# Side-chain swaps in a minibinder against AfsQ1

The binder covered a surface formed by two helices and neighbouring loops of the transcriptional regulatory protein AfsQ1, from unclassified Bacteroidota. Exposed hydrophobic side chains lay there among polar and charged ones. All structures and binding outcomes described here were computed, not measured.

Target sequence (possibly one domain of the protein): MKNKGYKLLIVDDEPEIGELLTYNFRKRGFDVMTAANGFSGMKTLEQFLPDVIILDIMMPFVNGINMCKEIKNDPRFKHIPVLFLSATNNDELINAAKEAGGMKFISKPIHLNLLIDMVVKMQQQDHQDVA

Starting minibinder, 94 residues: SEEEAKKALEKEFEKLKKEQEKLLEEQKKLLEEAEKKWKGSDPEKEKIIKAHQGLNKEMKKILSEMNPPSTRTLRWAVENNAKLVEELKKMLAQ

In silico complex, binder last:
């Protein structure tokens, strides 16, 4: 049985972040998948086809900016908004995230209610009939 | 033709899969060498090395389950793993 809800992919190498976000978004009716790195994230993306991606920048192997660039170069996925998480918020990193095609840059520690409100607003806008 | 395109995709996938297997094995050996070099002397490098060892194992498992429709993702993974192997070689040469 398939449950259709707003689909969220979380890519972060810190399990506590994935668990926190999964709990809070599932409680609000989201269909949530997590991945601990960019490679498994891209593999999950192919199967899950999320409506929005929350993506940590600093991950081992392939950082989030590299993953975002690959997402935005793929016709199947380039439309999916990417929200970056980062413990660092210098201008160079913010500009790199924007150039990679990121929609938003969110500083850690995560302001959870603000992040939830942002994603819920995106869900509400996607459900509006704008024909 | 569609059949020729499908055969070309399958051929590219198998080539990339073999290349990724080779890179992951080389990466594993380099990470083992790095672990020996920095054990007990650089806690930050030890943490990074252990994280990459875990990723190496995970990537080998995912690779064994991949099929030709994932060729684009595999190509991206090969490119990045090749860069990582070169970075590990440079780090070990210092």
């Amino acid at each position: 049985m398939k449950n259709k809800g707003y689909k969220l992919l979380i890519v972060d190498d810190e399990p506590e972040i994935g668990e926190l976000l999964t709990y809070n978004f599932r409680k609000r009716g989201f269909d949530v998948m997590t991945a601990a790195n960019g490679f498994s994230g891209m593999k999950t993306l192919e199967q899950f086809l999320p409506d929005v991606i929350i993506l940590d920048i600093m991950m081992p192997f392939v950082n989030g900016i590299n993953m975002c660039k690959e997402i935005k170069n793929d016709p199947r996925f380039k439309h999916i908004p990417v929200l970056f998480l980062s413990a660092t918020n210098n201008d160079e990193l913010i500009n790199a995230a924007k150039e990679a095609g990121g929609m938003k840059f969110i500083s850690k520690p995560i302001h959870l209610n603000l992040l939830i409100d942002m994603v819920v607003k995106m869900q509400q806008q996607d459900h509006q009939d704008v024909a | 033709s569609e059949e020729e395109a499908k055969k070309a995709l399958e051929k590219e996938f198998e080539k990339l899969k073999k290349e990724q297997e080779k890179l992951l094995e080389e990466q594993k050996k380099l990470l083992e060498e790095a672990e020996k070099k920095w054990k007990g002397s650089d806690p930050e490098k030890e943490k990074i090395i252990k994280a990459h060892q875990g990723l190496n194992k995970e990537m080998k498992k995912i690779l064994s389950e991949m099929n030709p429709p994932s060729t684009r993702t595999l190509r991206w993974a090969v490119e990045n793993n090749a860069k990582l192997v070169e970075e590990l070689k440079k780090m070990l040469a210092q």

The binder's second helix laid Leu55, Met59 and Ile62 across target Asn37, Phe39, Ser40, Lys43, Pro60 and Phe61. On its third helix, Trp76 packed against target Gly38, Phe39, Met42, Val62, Met67 and Glu70 and hydrogen-bonded to Asn66. Each design was made from, and compared with, the best so far, called the working design.

## Design 1: M66Q/R72E/L84M

The modelled interaction stayed about the same, and the swaps were not kept. On the binder's third helix, Arg72 had formed salt bridges with target Glu70 and Asp74, whereas Glu72 only grazed target Glu70 and Arg76. Binder Gln66, in a loop, lost methionine's packing on target Lys43, while Met84 still packed on target Phe61. New contacts from binder Asn67 to target Lys43, and from binder Pro69 to target Phe39 and Lys43, may have compensated.

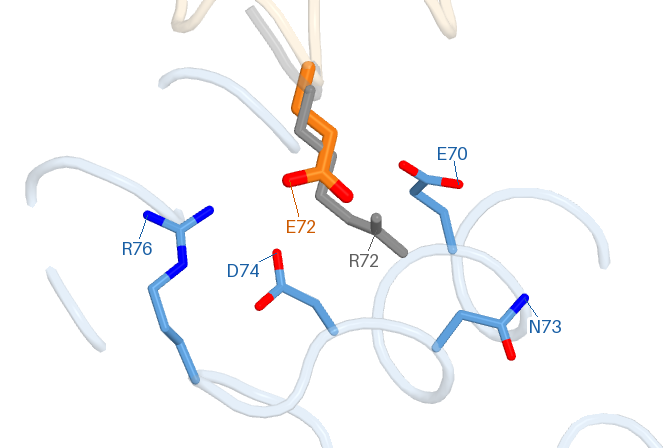
R72E near target Glu70, Asn73, Asp74 and Arg76, with the old side chain gray, the new one orange and target residues blue. Throughout, dashed lines are the polar contacts of just the one model drawn; the text follows the consensus of the predictions, so the two can differ.

## Design 2: L55M/N80S

The predicted effect was negative. Binder Leu55 had packed on target Asn37 and Pro60, and Asn80, on the third helix, had packed on target Phe61 and Val62 while hydrogen-bonding to Asn66. The shorter serine may not have reached these partners, but the complex was too uncertain to show this.

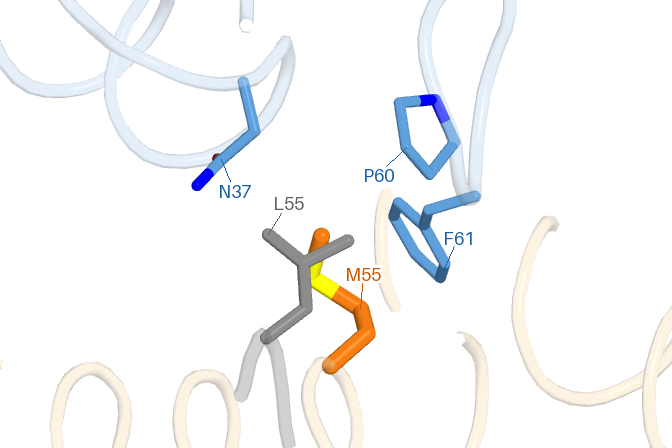
L55M beside target Asn37, Pro60 and Phe61.

## Design 3: E58N/M59K/I62L

These second-helix swaps made the modelled interaction much weaker, with no reliable placement of the binder. Binder Glu58 had hydrogen-bonded to target Asn37, Met59 had packed on target Phe39 and Phe61, and Ile62 on target Phe39, Ser40 and Lys43. Putting a charged lysine against the aromatic rings was one plausible cost.

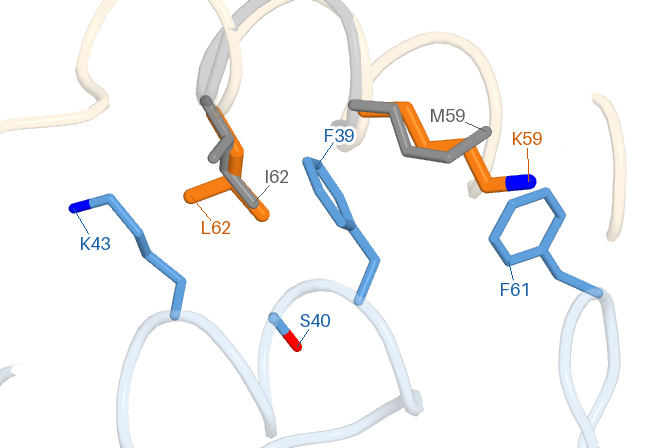
I62L and M59K, overlaid on the working design's pose, near target Phe39, Ser40, Lys43 and Phe61.

## Design 4: S70N/R72Q

A large negative effect was predicted, and the binding pose became uncertain. Binder loop residue Ser70 had hydrogen-bonded to target Glu46, a geometry asparagine might not reproduce. Neutral Gln72 could not replace the binder arginine's salt bridges, but design 1 had tolerated losing them, so charge alone was an incomplete explanation.

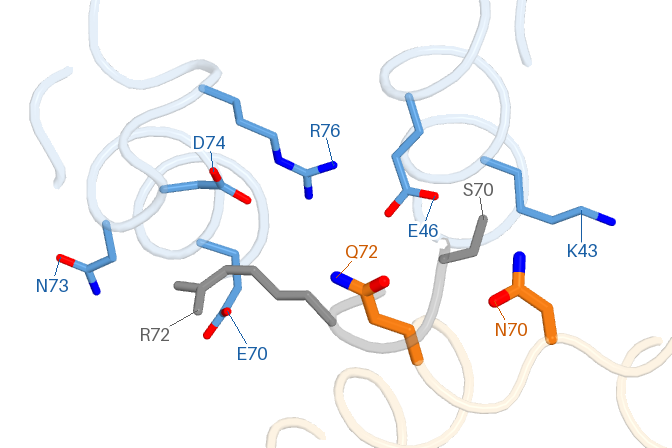
R72Q and S70N near target Lys43, Glu46, Glu70 and Asp74.

## Design 5: L55Y/T73R/N80W

The modelled interaction got far weaker. Binder Thr73, on the third helix, had hydrogen-bonded to target Glu46, and arginine could in principle pair with that acid. However, all three swaps added bulk, and tryptophan may have crowded the space Asn80 had occupied beside target Phe61 and Val62. No dependable pose emerged to test this.

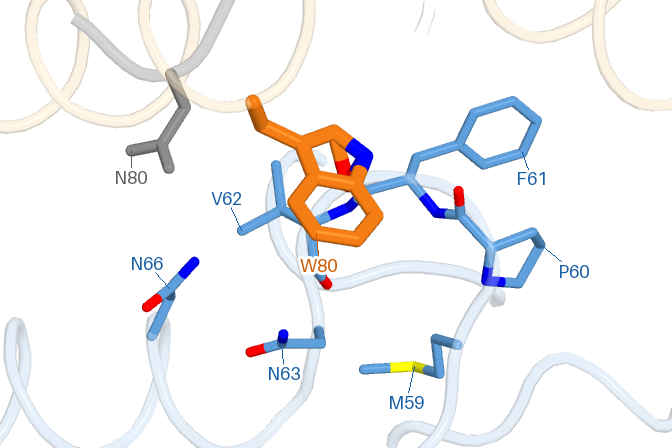
N80W among target Pro60, Phe61, Val62 and Asn66.

## Design 6: A51V/R72D

The predicted effect was strongly negative, leaving the binder's position unresolved. Binder Ala51, on the second helix, had only brushed target Pro60. Valine and aspartate both suit helices less well than the residues they replaced, and Asp72 brought a short acid toward target Glu70 and Asp74. Since glutamate had been tolerated there, repulsion was probably not the whole cause.

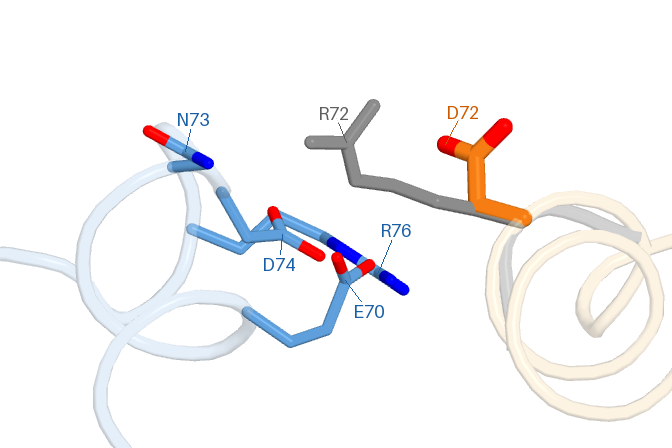
R72D, superimposed on the working design's pose, near target Glu70, Asn73, Asp74 and Arg76.

## Design 7: L55I/T73K

This pair greatly weakened the modelled interaction and gave no trustworthy pose. Isoleucine's branching may have altered binder Leu55's fit against target Asn37 and Pro60. Lysine offered a charge complementary to target Glu46, but on a much longer side chain than that of binder Thr73.

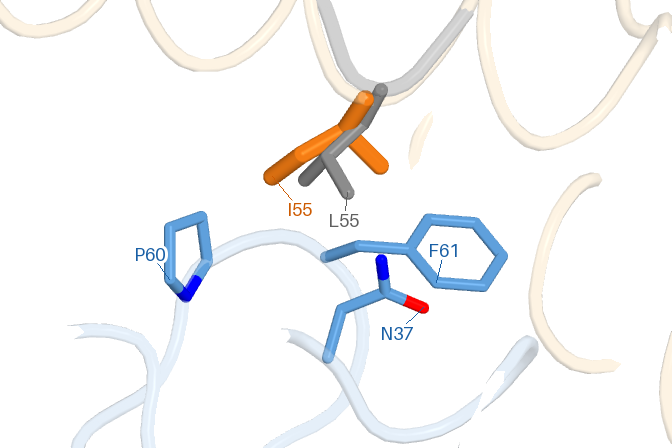
L55I, overlaid on the working design's pose, beside target Asn37, Pro60 and Phe61.

## Design 8: E58L/M59I/T73H

The modelled interaction became much weaker, and the binder was not placed with confidence. Leucine could not make binder Glu58's hydrogen bond to target Asn37. Isoleucine lacked Met59's flexible reach toward target Phe39 and Phe61, and histidine may have missed Thr73's bond to target Glu46. Their contributions could not be separated.

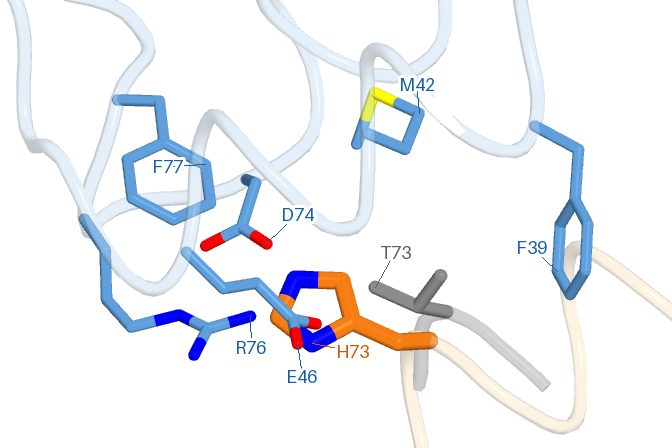
T73H, placed on the working design's pose, near target Phe39, Met42 and Glu46.

## Design 9: L55T/N80F/L84M

The predicted effect was large and negative, without a reliable complex. Threonine offered less hydrophobic surface than binder Leu55, and phenylalanine could not preserve binder Asn80's hydrogen bond to target Asn66. L84M, facing target Phe61, had been tolerated in design 1, making the other swaps likelier causes.

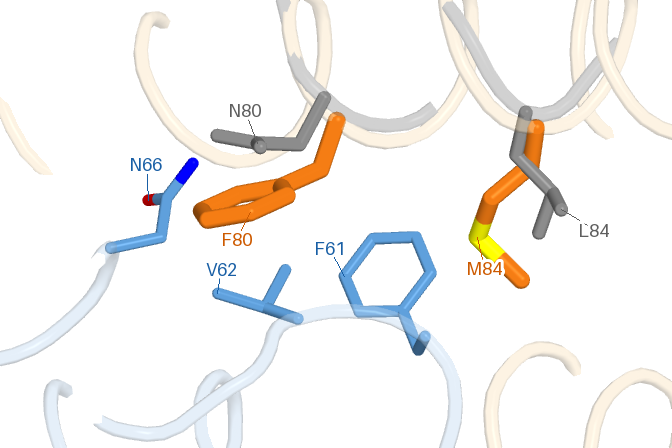
N80F and L84M, overlaid on the working design's pose, near target Phe61, Val62 and Asn66.

## Design 10: L55R/E58L/R72H

A far weaker interaction was modelled, and its geometry was uncertain. The binder gained a charge where Leu55 had packed on target Asn37 and Pro60, and lost Glu58's hydrogen-bonding group. His72 was also shorter and less basic than the arginine that had paired with target Glu70 and Asp74. Any of these might have contributed.

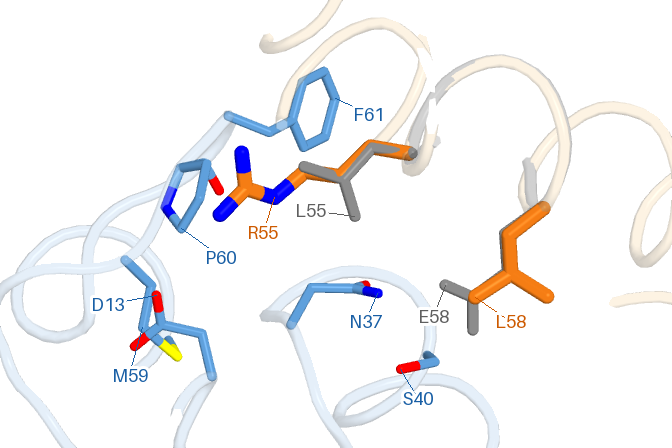
L55R and E58L, superimposed on the working design's pose, near target Asn37, Ser40, Pro60 and Phe61.

## Design 11: W38F/T73Y

The modelled interaction got far stronger, and this became the working design. Binder Tyr73 traded threonine's bond to target Glu46 for packing on Phe39 and Met42 and a hydrogen bond to the Phe39 backbone. Binder position 38, on the first helix, made no persistent target contact before or after.

Elsewhere, binder Leu55 left target Asn37 and Pro60 and packed on Phe39. Binder Leu84 also reached that ring as Ile62 lost it, and Glu58 gained a hydrogen bond to target Ser40. This suggested a better seating of the helices, though neither swap could be credited alone.

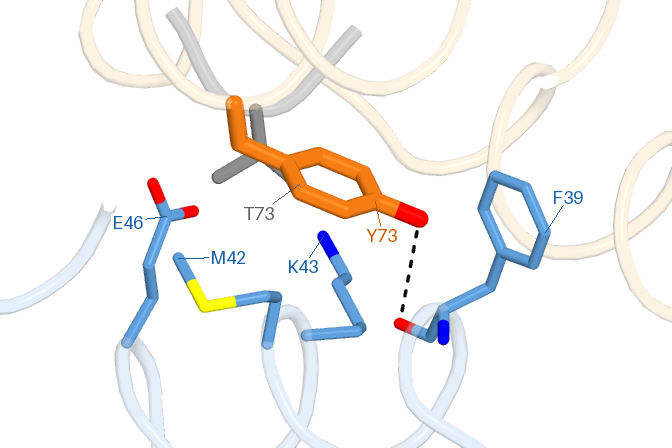
T73Y beside target Phe39, Met42, Lys43 and Glu46.

## Design 12: R72Y/Y73H

Against the new working design, the predicted effect was strongly negative and the pose unreliable. Tyrosine could not keep binder Arg72's salt bridge with target Asp74. Histidine, more polar than binder Tyr73, may have suited target Phe39 and Met42 poorly.

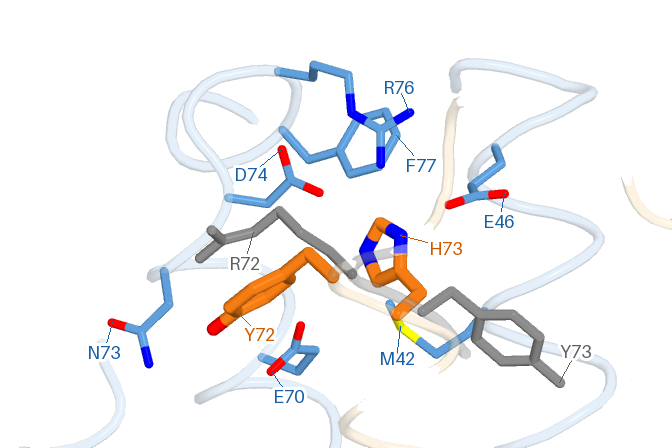
Y73H and R72Y, overlaid on the working design's pose, near target Met42, Glu46, Glu70 and Asp74.

## Design 13: L55I/N80E/L84I

The modelled interaction weakened sharply, with no settled pose. Binder Leu55 and Leu84 had both packed on target Phe39 and Phe61, where isoleucine's shape may have fitted less well. Glutamate also put a charge where binder Asn80 had lain against target Phe39 and Val62 and bonded to Asn66.

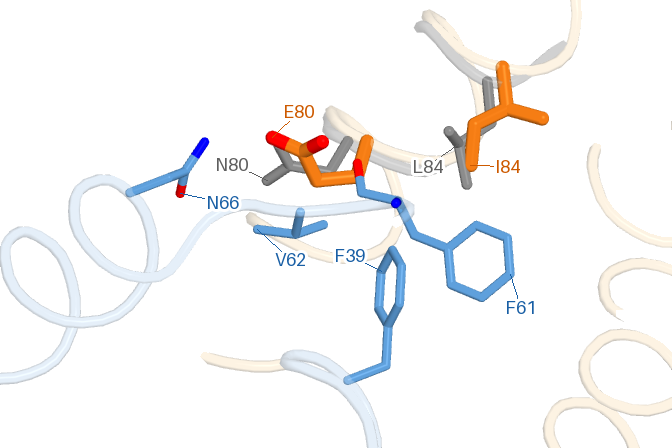
N80E and L84I, placed on the working design's pose, near target Phe39, Phe61, Val62 and Asn66.

## Design 14: S70E/Y73T/N80Q

The predicted effect was negative and large. Binder Glu70 gained a salt bridge to target Lys43 and a hydrogen bond to Gln47, but sat near the like-charged Glu46, serine's former partner. Binder Thr73 gave up tyrosine's contacts with target Phe39, kept Met42 and bonded to Glu46. Binder Gln80 retained asparagine's partners, while Glu58 lost its bond to target Ser40. These mixed changes did not clearly explain so large a drop.

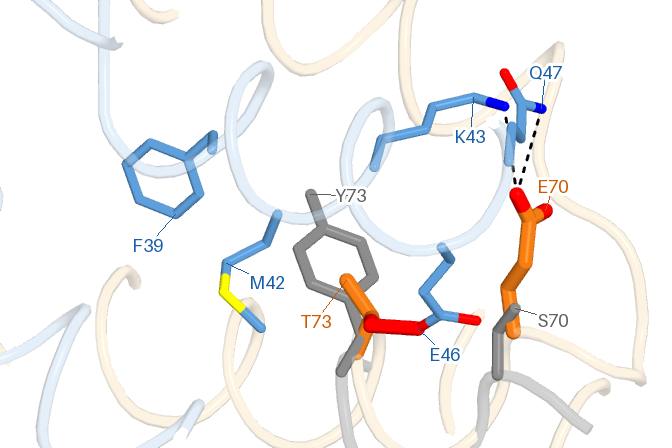
Y73T and S70E near target Phe39, Met42, Lys43, Glu46 and Gln47.

## Design 15: I49V/Y73T/N81F

The modelled interaction got stronger, and this design replaced the working design, retaining W38F. On the binder's third helix, Phe81 packed on target Phe39, which Asn81 had only skimmed, so aromatic packing plausibly helped. Binder Thr73 left target Phe39 but packed on Met42 and Glu46 and hydrogen-bonded to the latter, so tyrosine was evidently dispensable here. Binder position 49, on the second helix, had no lasting target contact either way. Binder Ile62 regained target Phe39, while His52 lost target Phe61.

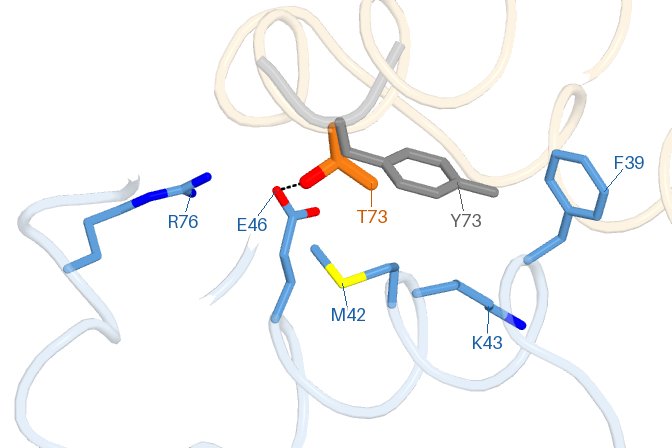
Y73T beside target Phe39, Met42, Lys43 and Glu46.

## Design 16: A34L/I48K/S70E

The predicted effect was roughly neutral, and the working design stood. Binder positions 34 and 48 made no consistent target contact. Binder Glu70 exchanged serine's hydrogen bond to target Glu46 for a salt bridge with Lys43, but lay close to Glu46's negative charge, and binder Glu65 lost its own bridge to Lys43. Gains and losses may have cancelled, and S70E alone seemed unlikely to explain design 14.

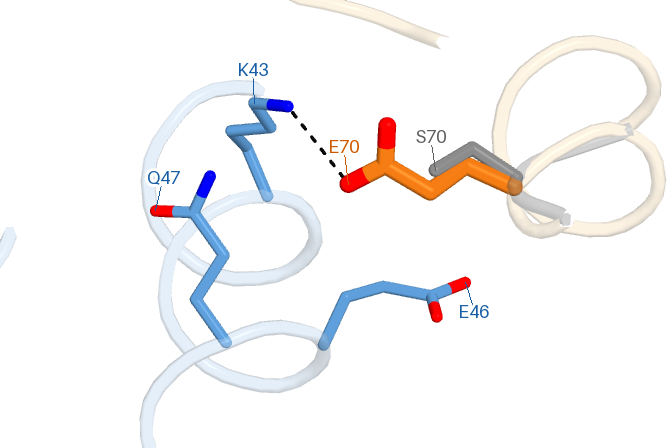
S70E near target Lys43, Glu46 and Gln47.

## The final design

Design 15 was the best overall, with a confidently modelled interface and a far stronger predicted interaction than the start. Its net swaps were W38F/I49V/N81F.

Final sequence: SEEEAKKALEKEFEKLKKEQEKLLEEQKKLLEEAEKKFKGSDPEKEKIVKAHQGLNKEMKKILSEMNPPSTRTLRWAVENFAKLVEELKKMLAQ

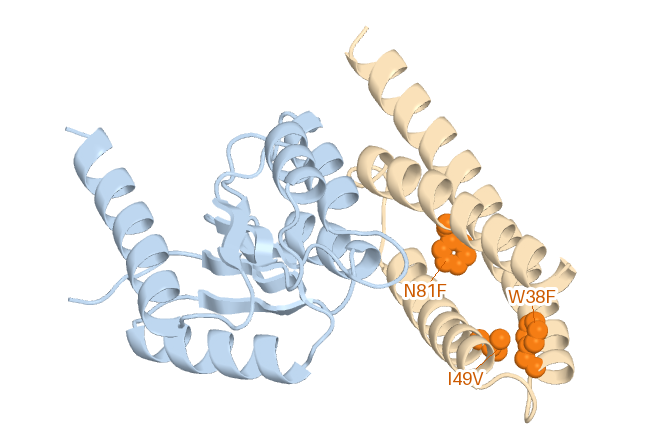
The final complex, with the target pale blue, the binder pale orange and side chains that differ from the start as orange spheres.

## What this target wanted

The predictions favored hydrophobic cover for target Phe39, supplied by binder Leu55, Met59, Ile62, Trp76, Ala77, Phe81 and Leu84, with both leucines also on target Phe61. Trp76 made broad contacts but was never varied. Binder Phe38 accompanied the largest gain, although any role was probably indirect.

Around this core, the models favored binder Glu58 bonding to target Asn37 and Ser40, Asn80 to target Asn66, and small hydroxyl residues at positions 70 and 73 to target Glu46. Glutamate at 70 and tyrosine at 73 were workable in some combinations. Binder Glu65 paired with target Lys43, and Arg72 with target Glu70 and Asp74, though one design did without the arginine.

The predictions disfavored every design that replaced binder Leu55, Glu58, Met59 or Asn80, or put lysine, arginine or histidine at position 73. Because swaps always came in groups, these were cautions rather than rules for single residues.